# Mutating a nanobody against ubiquitin-like protein 5

The surface of ubiquitin-like protein 5 covered by this nanobody consisted mostly of loops, flanked by a short helix and a strand. It offered aromatic rings, charged side chains and exposed backbone. Every structure and outcome here was computed, and no binding was tested in the laboratory.

Target sequence: MIEVVCNDRLGKKARIKCNTDDTIRDLKKLIAAQTGTRWNKIVLKKWYTIFKDHISLGDYEIHYGMNLELYYQKNRIPSSCPSPSSHPHFPH

Starting nanobody: EVQLVESGGGLVQPGGSLRLSCAASGFTFSEHSMSWVRQAPGKGLEWVSYISRRGRIINYADSVKGRFTISRDNSKNTLYLQMNSLRAEDTASYYCARMNEYSPKLDVWGQGTLVTVSS

This is the structural model for those sequences.
Amino acid sequence: MIEVVCNDRLGKKARIKCNTDDTIRDLKKLIAAQTGTRWNKIVLKKWYTIFKDHISLGDYEIHYGMNLELYYQKNRIPSSCPSPSSHPHFPH
Amino acid sequence: EVQLVESGGGLVQPGGSLRLSCAASGFTFSEHSMSWVRQAPGKGLEWVSYISRRGRIINYADSVKGRFTISRDNSKNTLYLQMNSLRAEDTASYYCARMNEYSPKLDVWGQGTLVTVSS
């Protein structure tokens, strides 16, 4: 059992209890349950790594107290548009 | 005291290679992810590469991908950057930086080592 801190662009923090055996998809589902969003619209990253859904937290070396960056993909407009994504910039 | 000391810079011809080292002291090196950052003369800082605590996660800027290799040896408290196929645009001061796992900021970097690529 570890706890991670997910920060969104608005400065809101979510503290999520999870296990290192969980996948990124599992973590997204836990976040979605707290925030009322769809899990598959969540993008998680740390620094220069966008986390892929099927990989475990332990394989990404995610550990207790780690700060993760939380982004939301825009909803896809049905049938006529591709899904866009958010783009973080370099920290200073 | 927390210190990062870069070495291995110098003058090299285009197409040449250099290996940079960063010796860490005063903290538990193996508990921190690390980056290389560079600054060309008269320009801003440019992130170059990142490596996680155990080295499972490695990232490169597009400008260096395929030419540079980051690595670390936690038993020697040392970070490395192997630079191959060097170009004039790689001329810069190279800094190693300790990343903060608990906030979105860099918190320590070294003095830098100058790499000059010219004929």

Residues are numbered sequentially along each chain, without an antibody numbering scheme. Each variant was built from, and compared with, the reference, meaning the best design up to that point. All mutations were in the nanobody, whose binding loops are called CDR1, CDR2 and CDR3.

## Arg53→Thr

Arg53 in CDR2 lay against target His63 and hydrogen-bonded through its backbone to target Glu61. With threonine there, the nanobody was expected to be a much weaker binder. No reliable pose emerged. A short, branched side chain probably could not cover the histidine as arginine had.

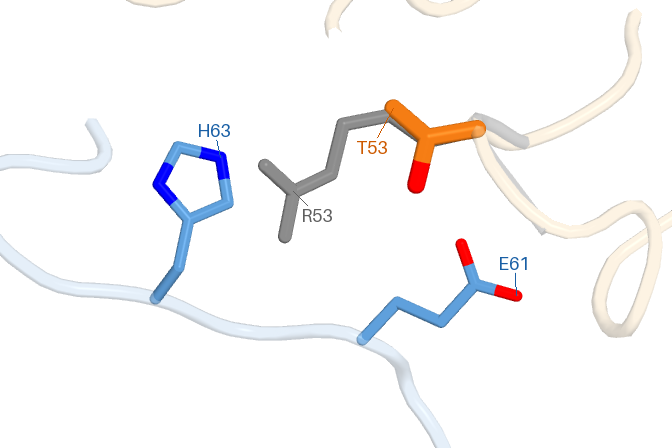
Arg53→Thr near target Glu61 and His63, overlaid on the reference pose, with the old side chain gray, the new one orange and target residues blue. These views use one predicted model apiece and draw its polar contacts as dashes; only those that persist from model to model count as bonds in the text.

## Ile57→Val

Ile57 in CDR2 rested on target Thr49 and Tyr60. The valine variant was expected to be an about equally strong binder, and the reference stayed. Valine kept both contacts, suggesting that isoleucine's extra carbon mattered little. Elsewhere, nanobody Leu106 met target Trp47.

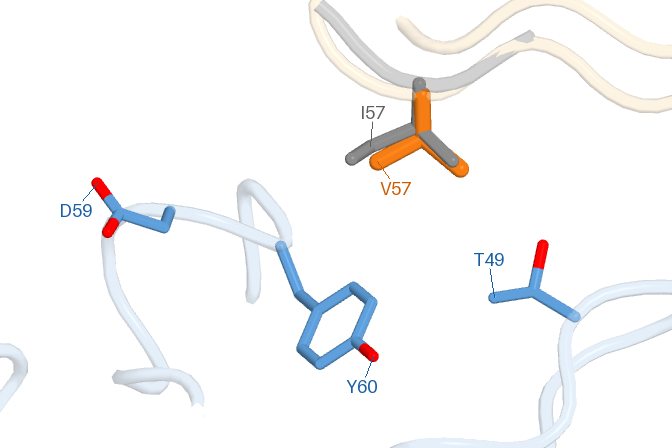
Ile57→Val beside target Thr49, Asp59 and Tyr60, with the old binder placed on the new pose.

## Tyr50→Phe + Ser52→Tyr

In CDR2, Tyr50 packed against target Trp47 and Tyr48, while Ser52 hydrogen-bonded to target Glu61. A much weaker binder was expected from this pair, which could not be placed with confidence. A bulky ring at 52 may have crowded Glu61, though the loss of Tyr50's hydroxyl could also have mattered.

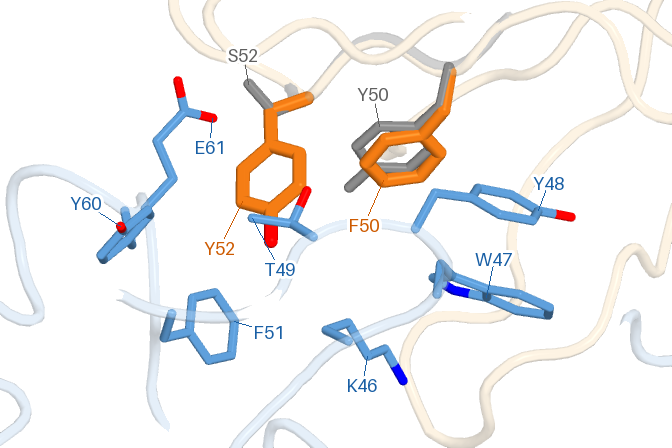
Tyr50→Phe + Ser52→Tyr on the reference pose, near target Trp47, Tyr48 and Glu61.

## Glu101→Asp

Glu101 in CDR3 touched and hydrogen-bonded to target His63, and paired backbone to backbone with target Asn67. The aspartate variant was expected to be a stronger binder and became the reference.

Asp101 preserved those interactions, added packing against target Met66 and formed a backbone hydrogen bond to target Lys46. Keeping the acid on a shorter stem probably let the loop sit more snugly.

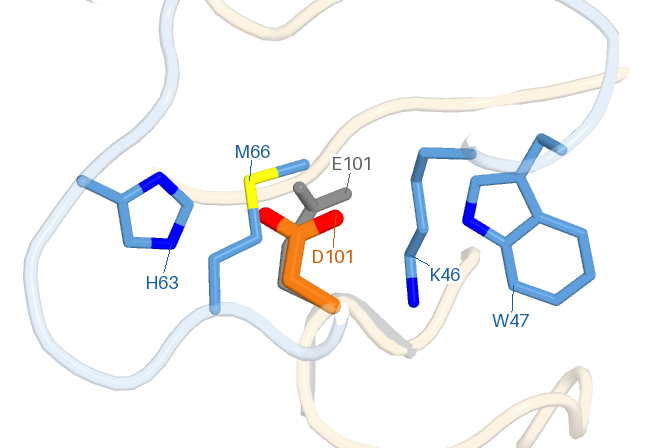
Glu101→Asp among target Lys46, Trp47, His63 and Met66, with the old binder placed on the new pose.

## Ser52→Glu + Tyr102→Phe

Ser52 was hydrogen-bonded to target Glu61, and Tyr102 in CDR3 lay across target His63, Gly65 and Met66. Together, the mutations were expected to make a much weaker binder. The model found no dependable pose. Glutamate at 52 would put a larger, negative side chain beside Glu61, a plausible cause that could not be separated from the removal of Tyr102's hydroxyl.

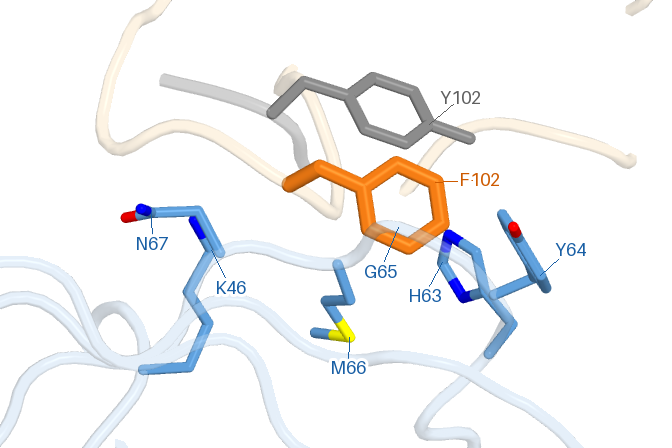
Tyr102→Phe on the reference pose, near target His63, Gly65 and Met66.

## Ile57→Val + Met99→Pro

Ile57 contacted target Thr49 and Tyr60, and Met99 in CDR3 leaned on target Trp47. This variant was expected to be a far weaker binder, and its position on the target was uncertain. Since valine alone had been neutral in the starting design, proline was the likelier cause. It removes a flexible hydrophobic side chain and constrains the backbone.

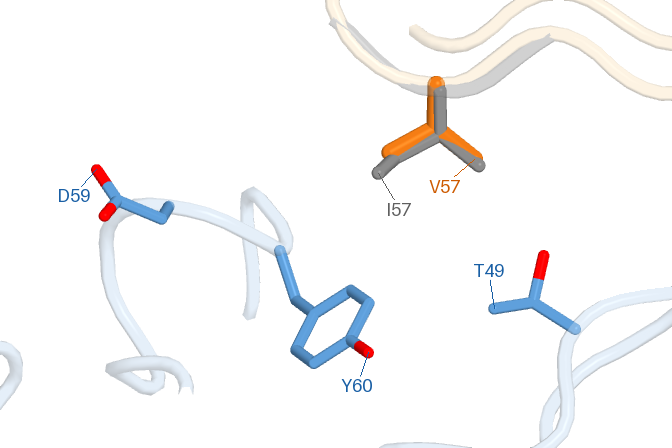
Ile57→Val on the reference pose, beside target Thr49, Asp59 and Tyr60.

## Asp101→Gly

Asp101 engaged target Lys46, His63, Met66 and Asn67. Glycine left what was expected to be a much weaker binder, with no trustworthy pose. Although glycine can still form backbone hydrogen bonds, it has no side chain to offer His63, and its flexibility may have loosened CDR3.

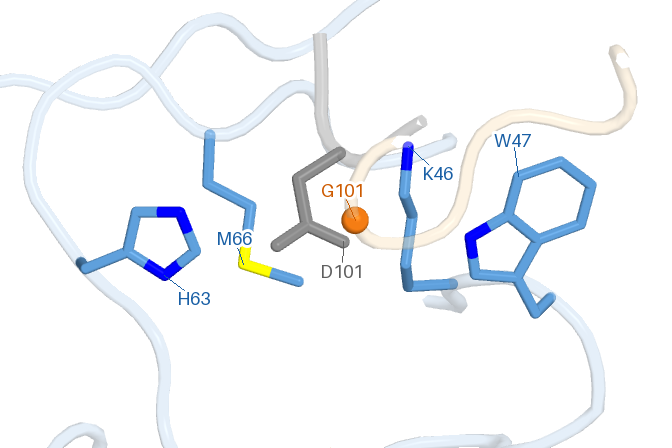
Asp101→Gly on the reference pose, among target Lys46, Trp47, His63 and Met66.

## Ser35→Gly + Ile57→Leu

Ser35 in CDR1 only grazed target Tyr48, while Ile57 sat against target Thr49 and Tyr60. The combination was expected to be a weaker binder.

Leucine kept both partners, and glycine made no stable contact. Nanobody Asn59 lost its hydrogen bond to the backbone of target Tyr48. The backbone bond to target Lys46 moved from Asp101 to Asn100, and Tyr102 gained a bond to target His63. Either mutation could have caused this apparent shift in the fit.

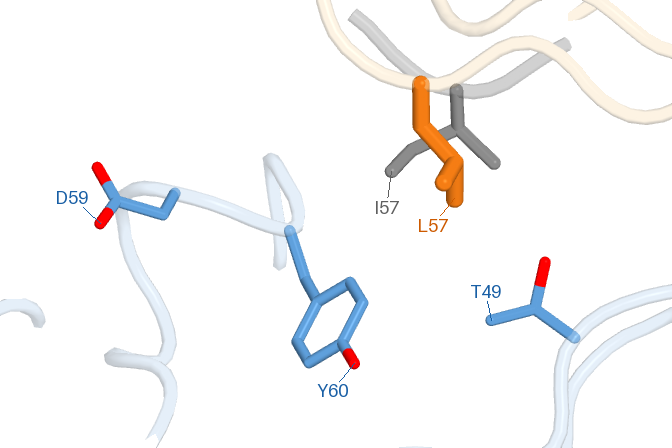
Ile57→Leu beside target Thr49, Asp59 and Tyr60.

## Tyr50→Arg

The ring of Tyr50 rested against target Trp47 and Tyr48. Arginine in its place was expected to give a much weaker binder. No convincing complex formed in the model, probably because a flexible, charged side chain suited this aromatic patch poorly.

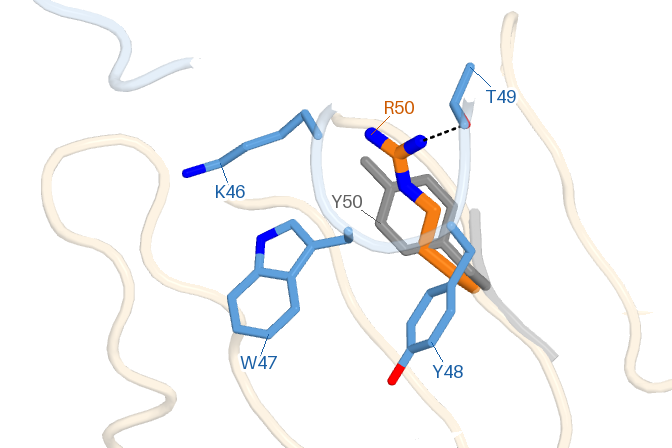
Tyr50→Arg near target Lys46, Trp47, Tyr48 and Thr49.

## Ser33→Asp

Ser33 in CDR1 made only faint contact with target Trp47. With aspartate, the expectation was a weaker binder, and the pose was unresolved. A larger polar group may have been hard to accommodate beside the tryptophan ring.

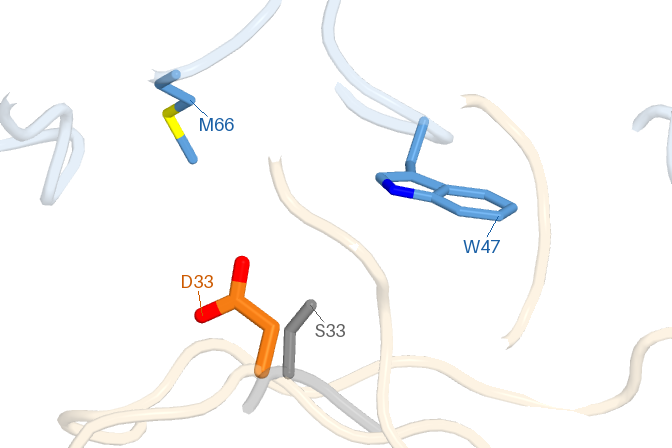
Ser33→Asp near target Trp47 and Met66.

## Pro104→Asp

Pro104 in CDR3 just brushed target Trp47. Replacing it with aspartate produced what was expected to be a stronger binder, so this mutation joined Asp101 in the reference.

Asp104 formed a salt bridge with target Lys46. Nearby, Asp101 gained packing against that lysine and a hydrogen bond to target Trp47, and the backbone of Tyr102 bonded to target Asn67. The gain likely came from giving the lysine an oppositely charged partner at a previously underused position.

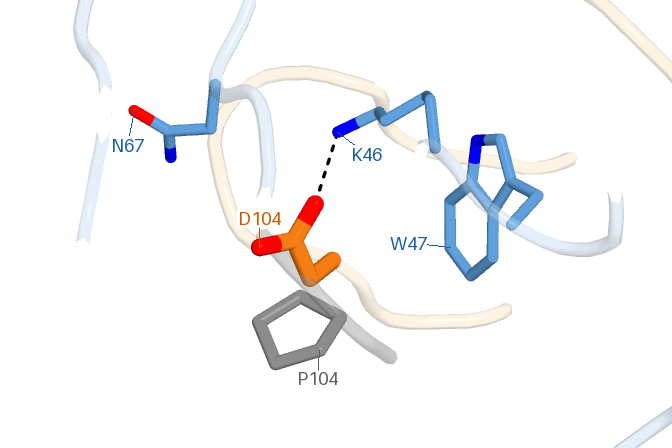
Pro104→Asp near target Lys46, Trp47 and Asn67.

## Met99→Asn + Lys105→Ser

Met99 packed against target Trp47, which Lys105 in CDR3 scarcely reached. The resulting nanobody was expected to be a weaker binder.

Asn99 still met the tryptophan and Ser105 remained marginal. However, Leu106 lost contact with that ring, Tyr102 lost its backbone bond to target Asn67, and Asp104 came near the like-charged target Glu69. A polar amide may have been a poorer neighbor for the ring than methionine, but neither mutation was tested alone.

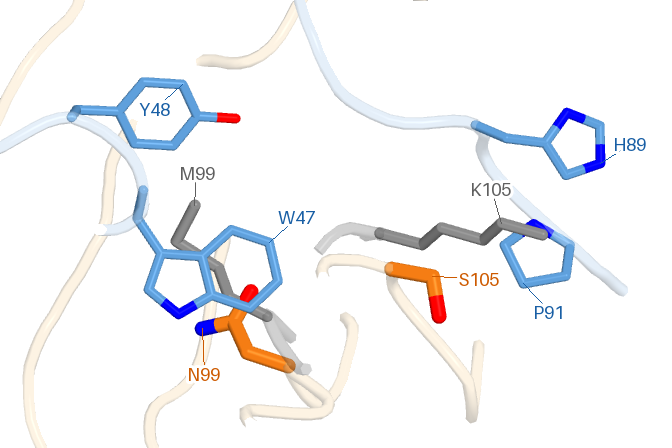
Met99→Asn + Lys105→Ser with target Trp47, Tyr48, His89 and Pro91.

## Lys105→Ser + Leu106→Phe

Lys105 lay at the fringe of target Trp47, and its CDR3 neighbor Leu106 packed against the ring. A stronger binder was expected from this pair, and both mutations entered the reference.

Ser105 made little contact, while Phe106 settled on target Pro84 in the C-terminal tail. Aromatic rings pack well against proline, which makes that contact a plausible contributor, although the serine may have shared in the effect.

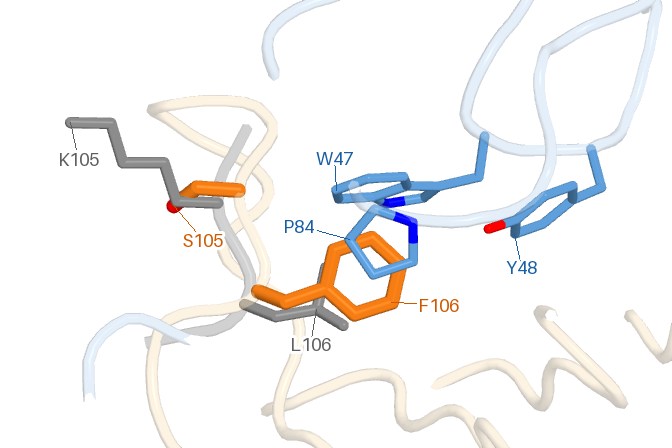
Lys105→Ser + Leu106→Phe near target Trp47, Tyr48 and Pro84.

## Arg56→Lys + Asp104→Tyr

Arg56 in CDR2 hydrogen-bonded to the backbone of target Gly58 and held target Glu61 through packing and a backbone bond. Asp104 had its salt bridge to target Lys46 and a hydrogen bond to target Asn67. This variant was expected to be a much weaker binder.

Lys56 retained Glu61 but lost Gly58. Tyr104 spread over target Lys46, Asn67 and Glu69 and bonded to the backbone of target Leu68 and Glu69. These contacts apparently did not make up for the lost salt bridge, the lost arginine bond, or both.

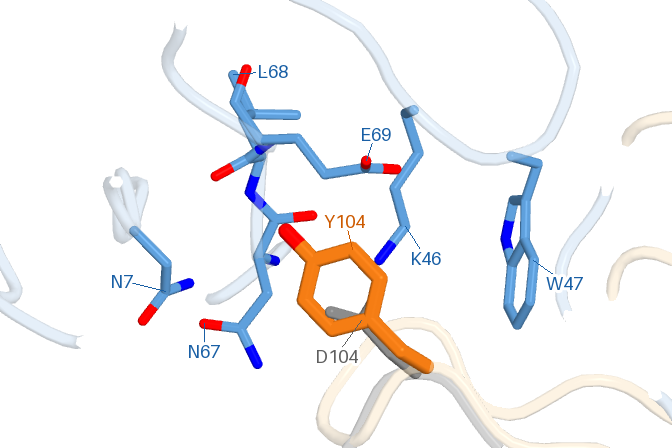
Asp104→Tyr among target Lys46, Asn67, Leu68 and Glu69.

## Ser33→Asn

Ser33 sat at the very edge of target Trp47. Asparagine there was expected to yield a weaker binder.

Asn33 hardly touched the ring either, but Asp101 lost its backbone pairing with target Asn67. Tyr102 bonded to the backbone of target Tyr64, Phe106 reached target His87, and framework Trp109 moved from target Pro84 to Pro91. The local contacts did not explain the result. Since aspartate had also fared worse, size may have mattered more than charge here.

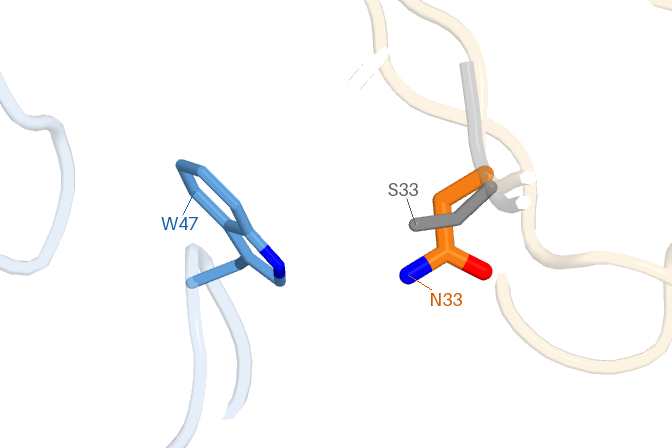
Ser33→Asn beside target Trp47.

## Gly55→Ile + Ile57→Thr

In CDR2, the backbone of Gly55 hydrogen-bonded to target Glu61, and Ile57 rested on target Tyr60. The double mutant was expected to be a far weaker binder.

Ile55 kept the backbone bond, while Thr57 contacted target Thr49 instead of Tyr60. Despite new framework contacts with the tail and an added bond from Arg53 to the backbone of target Glu61, Arg53 lost its hydrogen bond to target His63, and Asp101 its pairing with target Asn67. Replacing glycine may have strained the loop, or threonine may have been too polar.

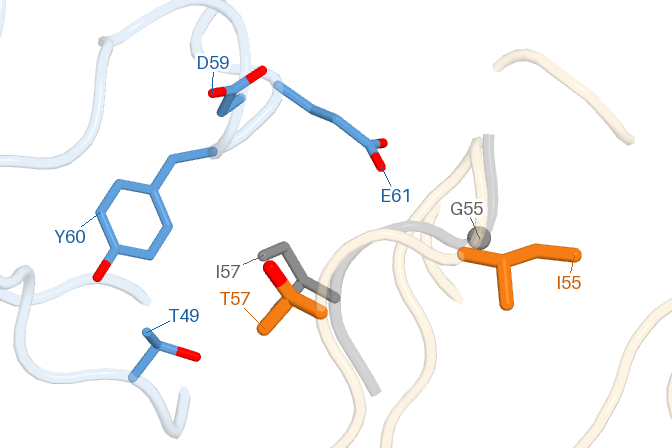
Gly55→Ile + Ile57→Thr near target Thr49, Asp59, Tyr60 and Glu61.

## The best design and what the target wants

The best design carried Glu101→Asp + Pro104→Asp + Lys105→Ser + Leu106→Phe, all in CDR3. It was expected to be a much stronger binder than the starting nanobody, although its interface was predicted with only moderate confidence.

Final nanobody: EVQLVESGGGLVQPGGSLRLSCAASGFTFSEHSMSWVRQAPGKGLEWVSYISRRGRIINYADSVKGRFTISRDNSKNTLYLQMNSLRAEDTASYYCARMNDYSDSFDVWGQGTLVTVSS

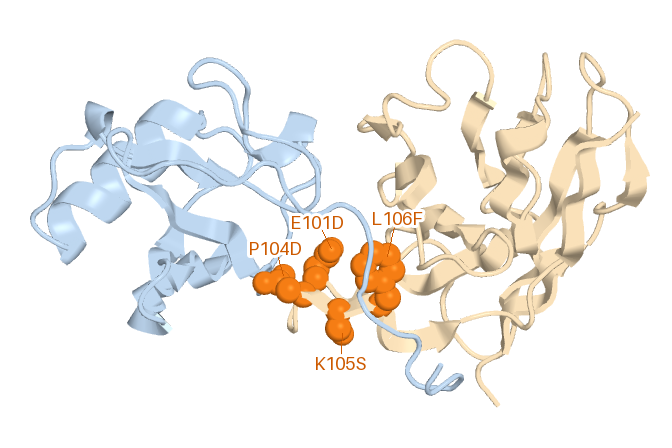
The whole final complex, with the target pale blue, the nanobody pale orange and side chains that differ from the start as orange spheres.

The predictions favored leaving CDR2 wrapped around target Glu61, held by Ser52 and the backbone of nanobody residues 53 to 56. Arg53 covered target His63 and Arg56 reached target Gly58. Target Trp47 and Tyr48 appeared to suit aromatic or hydrophobic partners such as Tyr50 and Met99, with Asn59 supplying hydrogen bonds to target Tyr48 and Thr49. Position 57 accepted isoleucine or valine against target Tyr60.

In CDR3, the models favored short acidic side chains: Asp101 against target His63, with its backbone paired to target Asn67, and Asp104 opposite target Lys46. Phe106, favored in combination with Ser105, joined framework Val37, Leu45 and Trp109 around target Pro84.

The predictions argued against threonine at 53, arginine at 50, glycine at 101 and enlarging Ser33. Less certainly, because these came in pairs, they disfavored larger residues at 52 or 55, proline or asparagine at 99, and giving up the acid at 104.